Target, an SH3 domain-containing protein from Enterobacteriaceae: MTSLLRFTARDSHLSQYPDPLSFTRVTSLIIHEKYEGVEEWENWFYCTIPGQTGGWVPGQILARDEGTYRGLALEDYSARELEVKKGDKLVGLKSLNGWMWCERLSDGQSGWVPLSLLHQHTTENL

Starting binder, an 85-residue minibinder: MEEERYRRFFERFQEEMKGRYSQQTQMNFYYIVKQFFKKNPGKISDEDLEYLFDALSEILDNNPVQEIERVMRELLRRMDERLNQ

Predicted structure:
């Protein structure tokens, strides 16, 4: 088994939505806007799918043509954020745009956590 | 000038939201407010911006997107009353 990245949460992270945008690979999306706000959060796009509340999607997982509002999902995605408390132990699976998809060790729940809240532990396997 | 007023509003707003809300929630606030500004060119007074800032600063954590949509509807109602005879 390959080692996974291990983290401890430095601080709490408050969960946002009851119904985060979620889709599977090859889902067709409508792309409305790229984030261009004052924060330095790069490469995020506001997308909708019929029947879901819209959400922000990392551009790395969208196949899109310049000048069109249509995109195709390159992989499964959920905008779900993982609510954490300081000291929570987490396993990180992948990162996109300053966020890490984590699984909380205490209960196995998964979601995005900001990298800025994570203290990475070097090479400790159990 | 209008772009600069909005840029300063967003700078204040993002500073207020820092540490209170997730990145996703802050980006959703930005999108909703930006769309409102785009749909109402030339109609938003400095007093409207102060109302909006104060109202957004009072949003509770439970369902922040639903709350901001309520705030935007109330702001629109206030603007319509002002423009009424």
């Amino acid at each position: 088994m390959t080692s996974l990245l291990r983290f401890t949460a430095r601080d709490s992270h408050l969960s946002q939505y009851p119904d985060p945008l979620s889709f599977t690979r090859v889902t067709s999306l409508i792309i409305h806007e790229k984030y261009e706000g004052v924060e330095e959060w790069e490469n995020w796009f506001y997308c909708t799918i019929p029947g879901q509340t819209g959400g922000w999607v990392p551009g790395q997982i969208l196949a899109r043509d310049e000048g069109t509002y249509r995109g195709l999902a390159l992989e499964d995605y959920s905008a779900r954020e993982l609510e954490v408390k300081k000291g929570d132990k987490l396993v990180g699976l992948k990162s996109l745009n300053g966020w890490m998809w984590c699984e909380r060790l205490s209960d196995g729940q998964s979601g995005w956590v900001p990298l800025s809240l994570l203290h990475q532990h070097t090479t400790e396997n159990l | 000038m209008e772009e600069e007023r909005y840029r300063r509003f967003f700078e204040r707003f993002q500073e207020e939201m820092k540490g209170r809300y997730s990145q996703q929630t802050q980006m959703n606030f930005y999108y909703i407010v930006k769309q409102f500004f785009k749909k109402n060119p030339g109609k938003i007074s400095d007093e409207d911006l102060e109302y909006l800032f104060d109202a957004l600063s009072e949003i509770l954590d439970n369902n922040p997107v639903q709350e901001i949509e309520r705030v935007m509807r109330e702001l629109l109602r206030r603007m319509d009353e002002r423009l009424n005879q």

The site on the target comprised strand residues His32, Glu33, Lys34, Trp44, Tyr46, Trp56 and Trp99, and loop residues His13, Leu14, Gln16, Tyr17, Tyr35, Glu36, Gly37, Val38, Glu39, Trp41 and Glu81. The starting binder met this aromatic and acidic surface mainly through helix 2. All structures were computed models, and all binding outcomes were predictions drawn from them, not measurements. Each step made one or more replacements in the working design, the best binder up to that point.

## Step 1: Val65→Pro

Binder Val65, in helix 4, had no stable contact with the target. All told, the Val65→Pro variant was predicted to bind more strongly, and it became the working design. The proline packed against target Gln16, perhaps adding a little buried surface at the edge of the site.

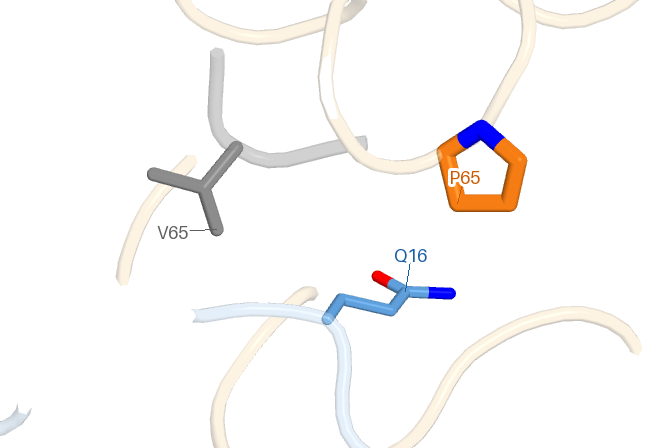
Val65→Pro near target Gln16, with the old binder laid onto the new pose, the old side chain gray, the new one orange and target residues blue. These views use one predicted model apiece and draw its polar contacts as dashes; the text counts only contacts that most of the models share.

## Step 2: Tyr30→Gln

Binder Tyr30, in helix 2, rested on target Tyr35 and Gly37. Carrying Tyr30→Gln, the binder was expected to attach about as firmly, and the tyrosine was retained. The glutamine packed on and hydrogen-bonded to target Tyr35. That bond may have offset the missing ring and the contacts lost from binder Tyr31 to target His32 and binder Gln35 to target Glu33.

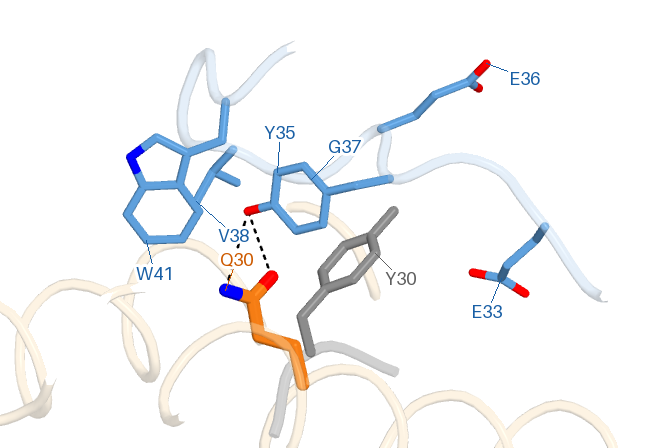
Tyr30→Gln beside target Glu33, Tyr35, Glu36, Gly37, Val38 and Trp41.

## Step 3: Ser22→Thr + Gln24→His + Pro65→Val

Binder loop residue Ser22 grazed target His13 and Glu81; Gln24, in helix 2, lay against target Trp44, Glu81 and Trp99; and Pro65 touched target Gln16. Swapped into the working design, the three replacements boosted predicted binding and were carried forward.

Thr22 hydrogen-bonded to target Gln16, which the restored Val65 also touched. His24 packed on target Trp44, Trp56 and Trp99 and hydrogen-bonded to Glu81. A polar ring plausibly suited tryptophans bordered by an acid, but no single replacement could be credited.

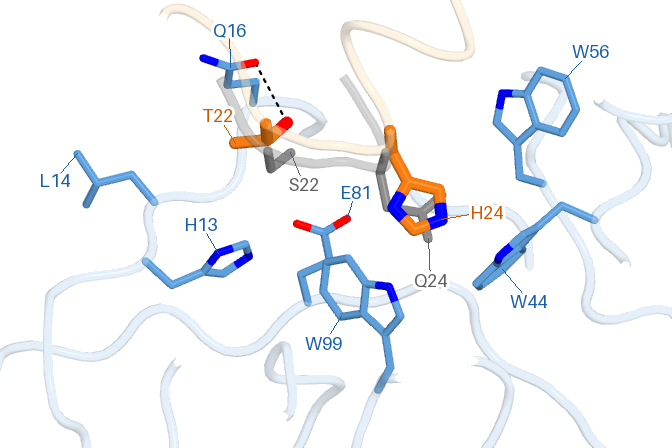
Gln24→His and Ser22→Thr among target His13, Gln16, Trp44, Trp56, Glu81 and Trp99.

## Step 4: Arg7→Glu

Binder Arg7, in helix 1, only brushed target Val38. The Arg7→Glu variant bound about the same in the model and was set aside. The glutamate made no lasting target contact, so the position was probably too peripheral for charge reversal to matter.

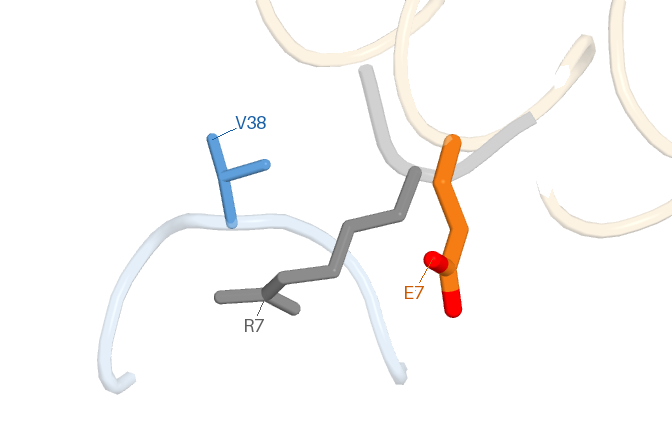
Arg7→Glu near target Val38.

## Step 5: Asn28→Thr

Binder Asn28, in helix 2, hydrogen-bonded to target Tyr17 and Trp56 and packed on Tyr17. With Asn28→Thr, the modelled interaction was reinforced, and the replacement was kept.

Threonine preserved the bond to target Trp56, but both it and binder Glu69 lacked the earlier bonds to target Tyr17. The backbone of binder Thr22 gained a bond to target Gln16. The compact side chain may have let this region seat better.

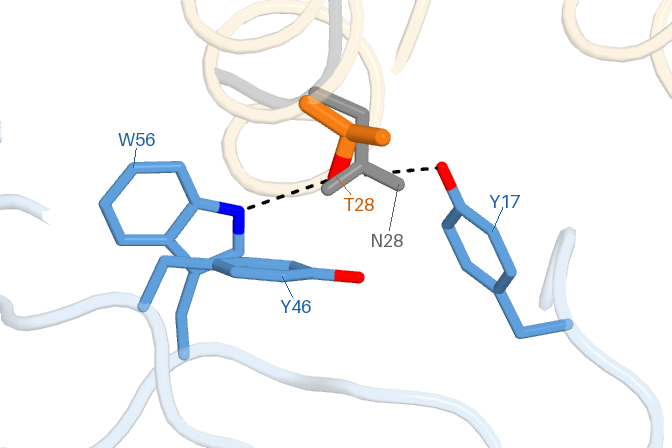
Asn28→Thr beside target Tyr17, Tyr46 and Trp56.

## Step 6: Tyr30→Trp

Binder Tyr30 now lay along target Tyr35, Glu36 and Gly37, hydrogen-bonding to the Glu36 backbone. Overall, the Tyr30→Trp variant was predicted to bind more strongly and became the working design.

Tryptophan gave up that bond but spread across target Glu33 through Gly37 and reached Trp56, while binder Lys34 stopped packing on target Glu33. Since glutamine had roughly matched tyrosine, the gain probably reflected the indole's broader coverage more than aromaticity alone.

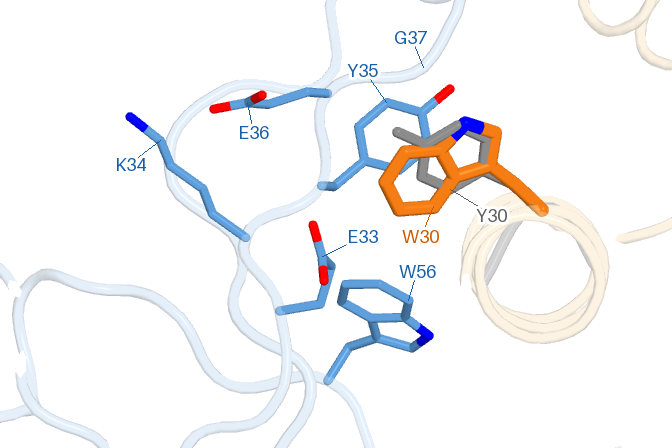
Tyr30→Trp against target Glu33 through Gly37 and Trp56.

## Step 7: Gln23→Val

Binder Gln23, in helix 2, packed on target Trp41 and Trp99 and hydrogen-bonded to Trp99. Carrying Gln23→Val, the binder was expected to attach far less firmly, and glutamine stayed. Valine still touched both rings but could not form that bond, and a new bond from binder Thr22 to target Glu81 did not compensate. Hydrophobic contact alone seemed insufficient here.

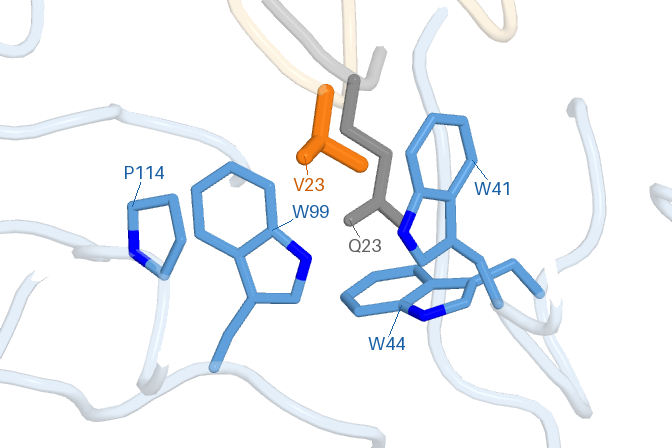
Gln23→Val beside target Trp41, Trp44, Trp99 and Pro114.

## Step 8: Met27→Lys

Binder Met27, in helix 2, nestled among target Tyr35, Trp41, Trp44 and Trp56. Placed in the working design, Met27→Lys severely impaired predicted binding and was dropped. The variant could not be positioned reliably, so its contacts were unknown. A likely cause was the cost of burying a charge where flexible, nonpolar methionine had fitted.

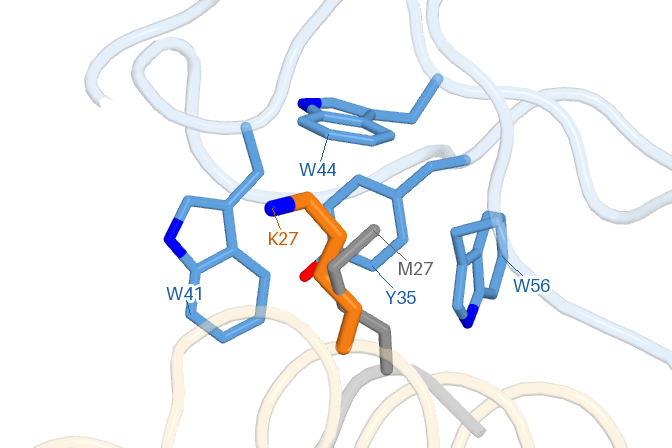
Met27→Lys with target Tyr35, Trp41, Trp44 and Trp56.

## Step 9: Phe10→Ala + Glu11→Ile + Lys18→Ile

Binder Phe10 and Glu11, in helix 1, skimmed target Val38, and loop residue Lys18 skimmed target Glu39. This variant bound worse in the model and was not kept.

Ile11 packed on target Val38, Ala10 remained marginal, Ile18 had no stable contact, and binder Lys34 regained packing on target Glu33. These contacts did not explain the decline, nor could it be assigned to one replacement.

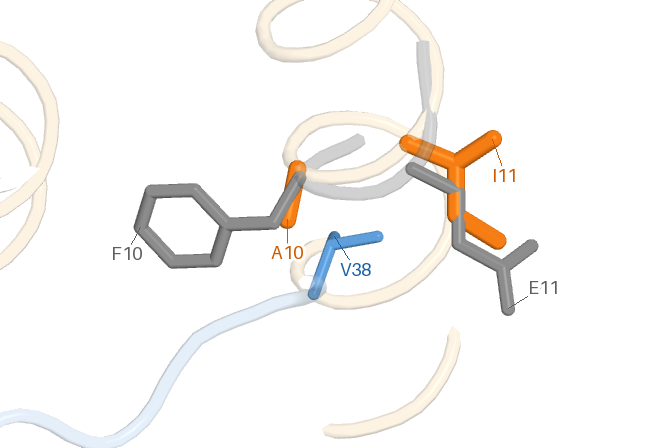
Glu11→Ile and Phe10→Ala near target Val38.

## Step 10: Glu11→Gln + Thr22→Ala + Lys38→Arg

Binder Glu11 grazed target Val38. Thr22 packed on target His13 and Gln16, bonding to Gln16 through side chain and backbone, and Lys38, in helix 2, formed a salt bridge with target Glu33. With these replacements the predicted interaction was undermined, and none was adopted.

Gln11 stayed marginal and Arg38 kept the bridge, but Ala22 scarcely reached target Gln16, and binder Gln35 lost its bond to target Glu33. Removing the threonine was a plausible cause, though it was not tested alone.

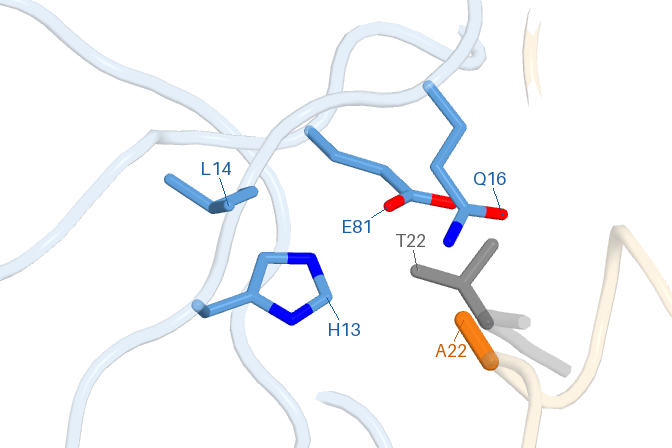
Thr22→Ala near target His13, Leu14, Gln16 and Glu81.

## Step 11: Lys18→Glu + Thr28→Asn + Tyr31→Arg

Binder Lys18 brushed target Glu39, Thr28 hydrogen-bonded to target Trp56, and Tyr31, in helix 2, lay on target His32, Glu33, Tyr46 and Trp56. Taken together, the replacements were predicted to weaken binding greatly and were discarded.

Glu18 had no lasting contact, and Asn28 restored the bonding to target Tyr17. Arg31 hydrogen-bonded to target Tyr46 and still touched Glu33 and Trp56, but left His32. Binder Trp30 also lost target Glu33 and Tyr35. Undoing step 5 and removing the tyrosine ring may both have contributed.

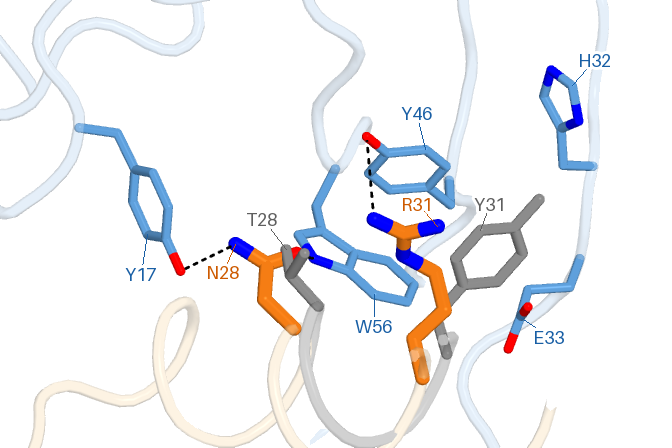
Tyr31→Arg and Thr28→Asn among target Tyr17, His32, Glu33, Tyr46 and Trp56.

## Step 12: Gln14→Arg + Arg20→Asn + Glu69→Ser

Binder Gln14, in helix 1, rested on target Val38 and Glu39; loop residue Arg20 grazed target Gln16; and Glu69, in helix 4, grazed target Tyr17. Carrying all three replacements, the binder was expected to attach about as firmly, so the working design stood.

Arg14 added a salt bridge to target Glu39, Asn20 remained marginal and Ser69 made no stable contact. The bridge may have been too exposed to add much, or offset by the other replacements.

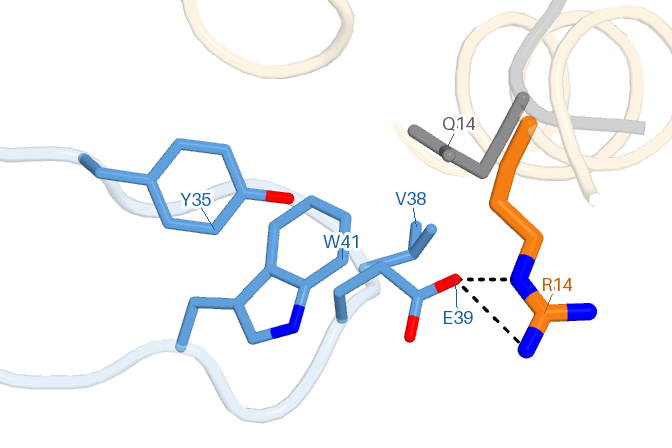
Gln14→Arg beside target Tyr35, Val38, Glu39 and Trp41.

## Step 13: Gln26→Tyr

Binder Gln26, in helix 2, packed on target Trp41. Introduced into the working design, Gln26→Tyr impaired predicted binding and was not retained. The tyrosine touched target Tyr35, Val38 and Glu39 as well as Trp41, and binder Gln14 gained a bond to target Glu39. The added contacts did not account for the loss, although the ring may have crowded this loop.

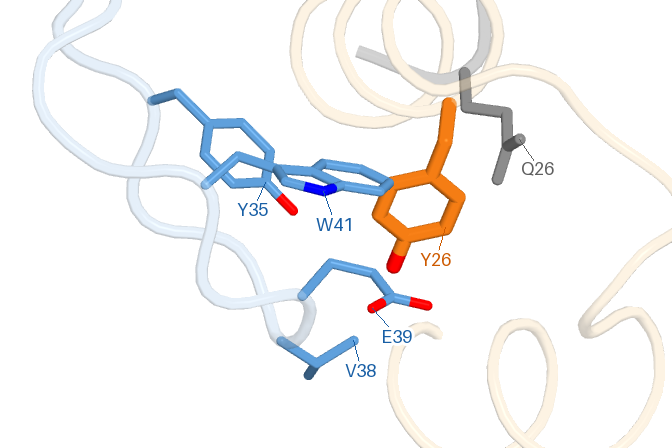
Gln26→Tyr against target Tyr35, Val38, Glu39 and Trp41.

## Step 14: Gln23→Glu

Binder Gln23 still lay against target Trp41 and Trp99, bonded to the latter. The Gln23→Glu variant bound far worse in the model and was rejected.

Glutamate packed on and hydrogen-bonded to both tryptophans, while contacts shifted elsewhere, with binder Trp30 losing target Glu33 and Tyr35. Shielding a carboxylate from water near an acidic surface was probably costly. Alongside step 7, this suggested a need for a polar but uncharged side chain.

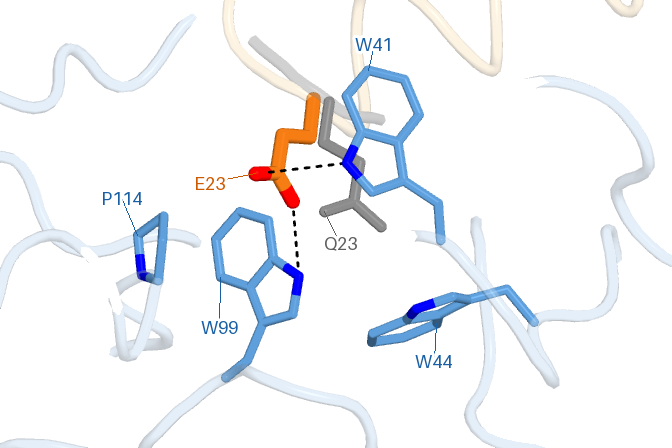
Gln23→Glu beside target Trp41, Trp44, Trp99 and Pro114.

## Step 15: Thr28→Ala

Binder Thr28 hydrogen-bonded to target Trp56. Owing to Thr28→Ala, the computed interaction was badly undermined, and threonine remained. Alanine made only glancing contact with target Tyr17 and Trp56. Both asparagine and threonine had bonded to Trp56, suggesting that this bond mattered and that small size alone was not enough.

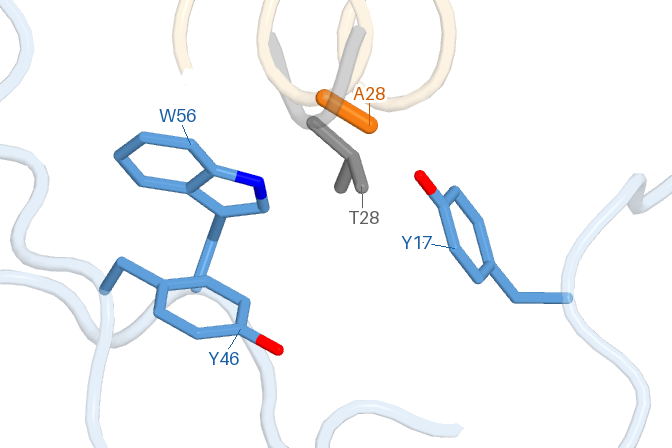
Thr28→Ala beside target Tyr17, Tyr46 and Trp56.

## Step 16: Glu11→Ser

Binder Glu11 lay in faint contact with target Val38. All told, the Glu11→Ser variant was predicted to bind about as well and was not carried forward. Serine was equally marginal, suggesting that the glutamate contributed little.

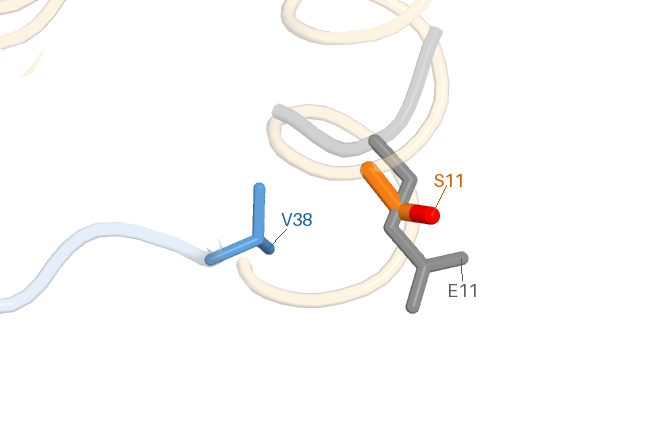
Glu11→Ser near target Val38.

## Final design and preferences of the site

The best design was that of step 6, which differed from the start by Ser22→Thr + Gln24→His + Asn28→Thr + Tyr30→Trp. Its interface was modelled with confidence, and its predicted binding was far stronger than that of the starting binder.

Final binder: MEEERYRRFFERFQEEMKGRYTQHTQMTFWYIVKQFFKKNPGKISDEDLEYLFDALSEILDNNPVQEIERVMRELLRRMDERLNQ

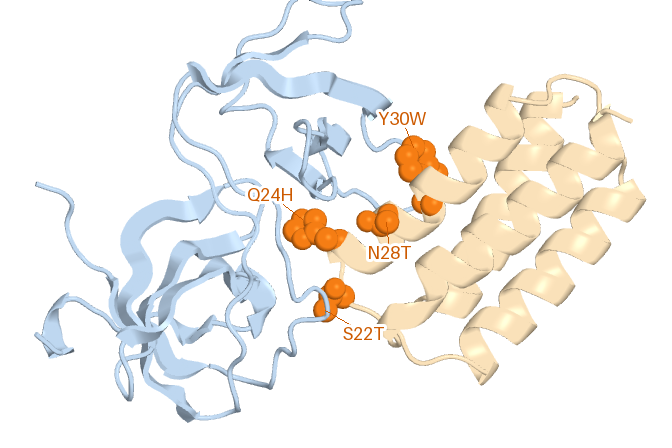
The whole final complex, with the target pale blue, the binder pale orange and side chains that differ from the start as orange spheres.

The predictions favored an interface carried by binder helix 2. Single replacements supported a neutral amide at position 23 beside target Trp41 and Trp99, nonpolar methionine at 27 in the aromatic pocket, a compact hydrogen-bonding threonine at 28 facing target Trp56, and a broad indole at 30 over target Glu33 through Gly37. Binder Thr22, His24 and Tyr31 were supported only by combined replacements. Binder Lys34, Gln35 and Lys38 supplied positive or polar partners for target Glu33, though their contributions were not isolated.

The predictions disfavored valine or glutamate at binder position 23, tyrosine at 26, lysine at 27 and alanine at 28, and showed no benefit from the helix 1 replacements tried. They favored side chains matched in size and polarity to the target's aromatic residues, since extra contacts alone did not reliably help.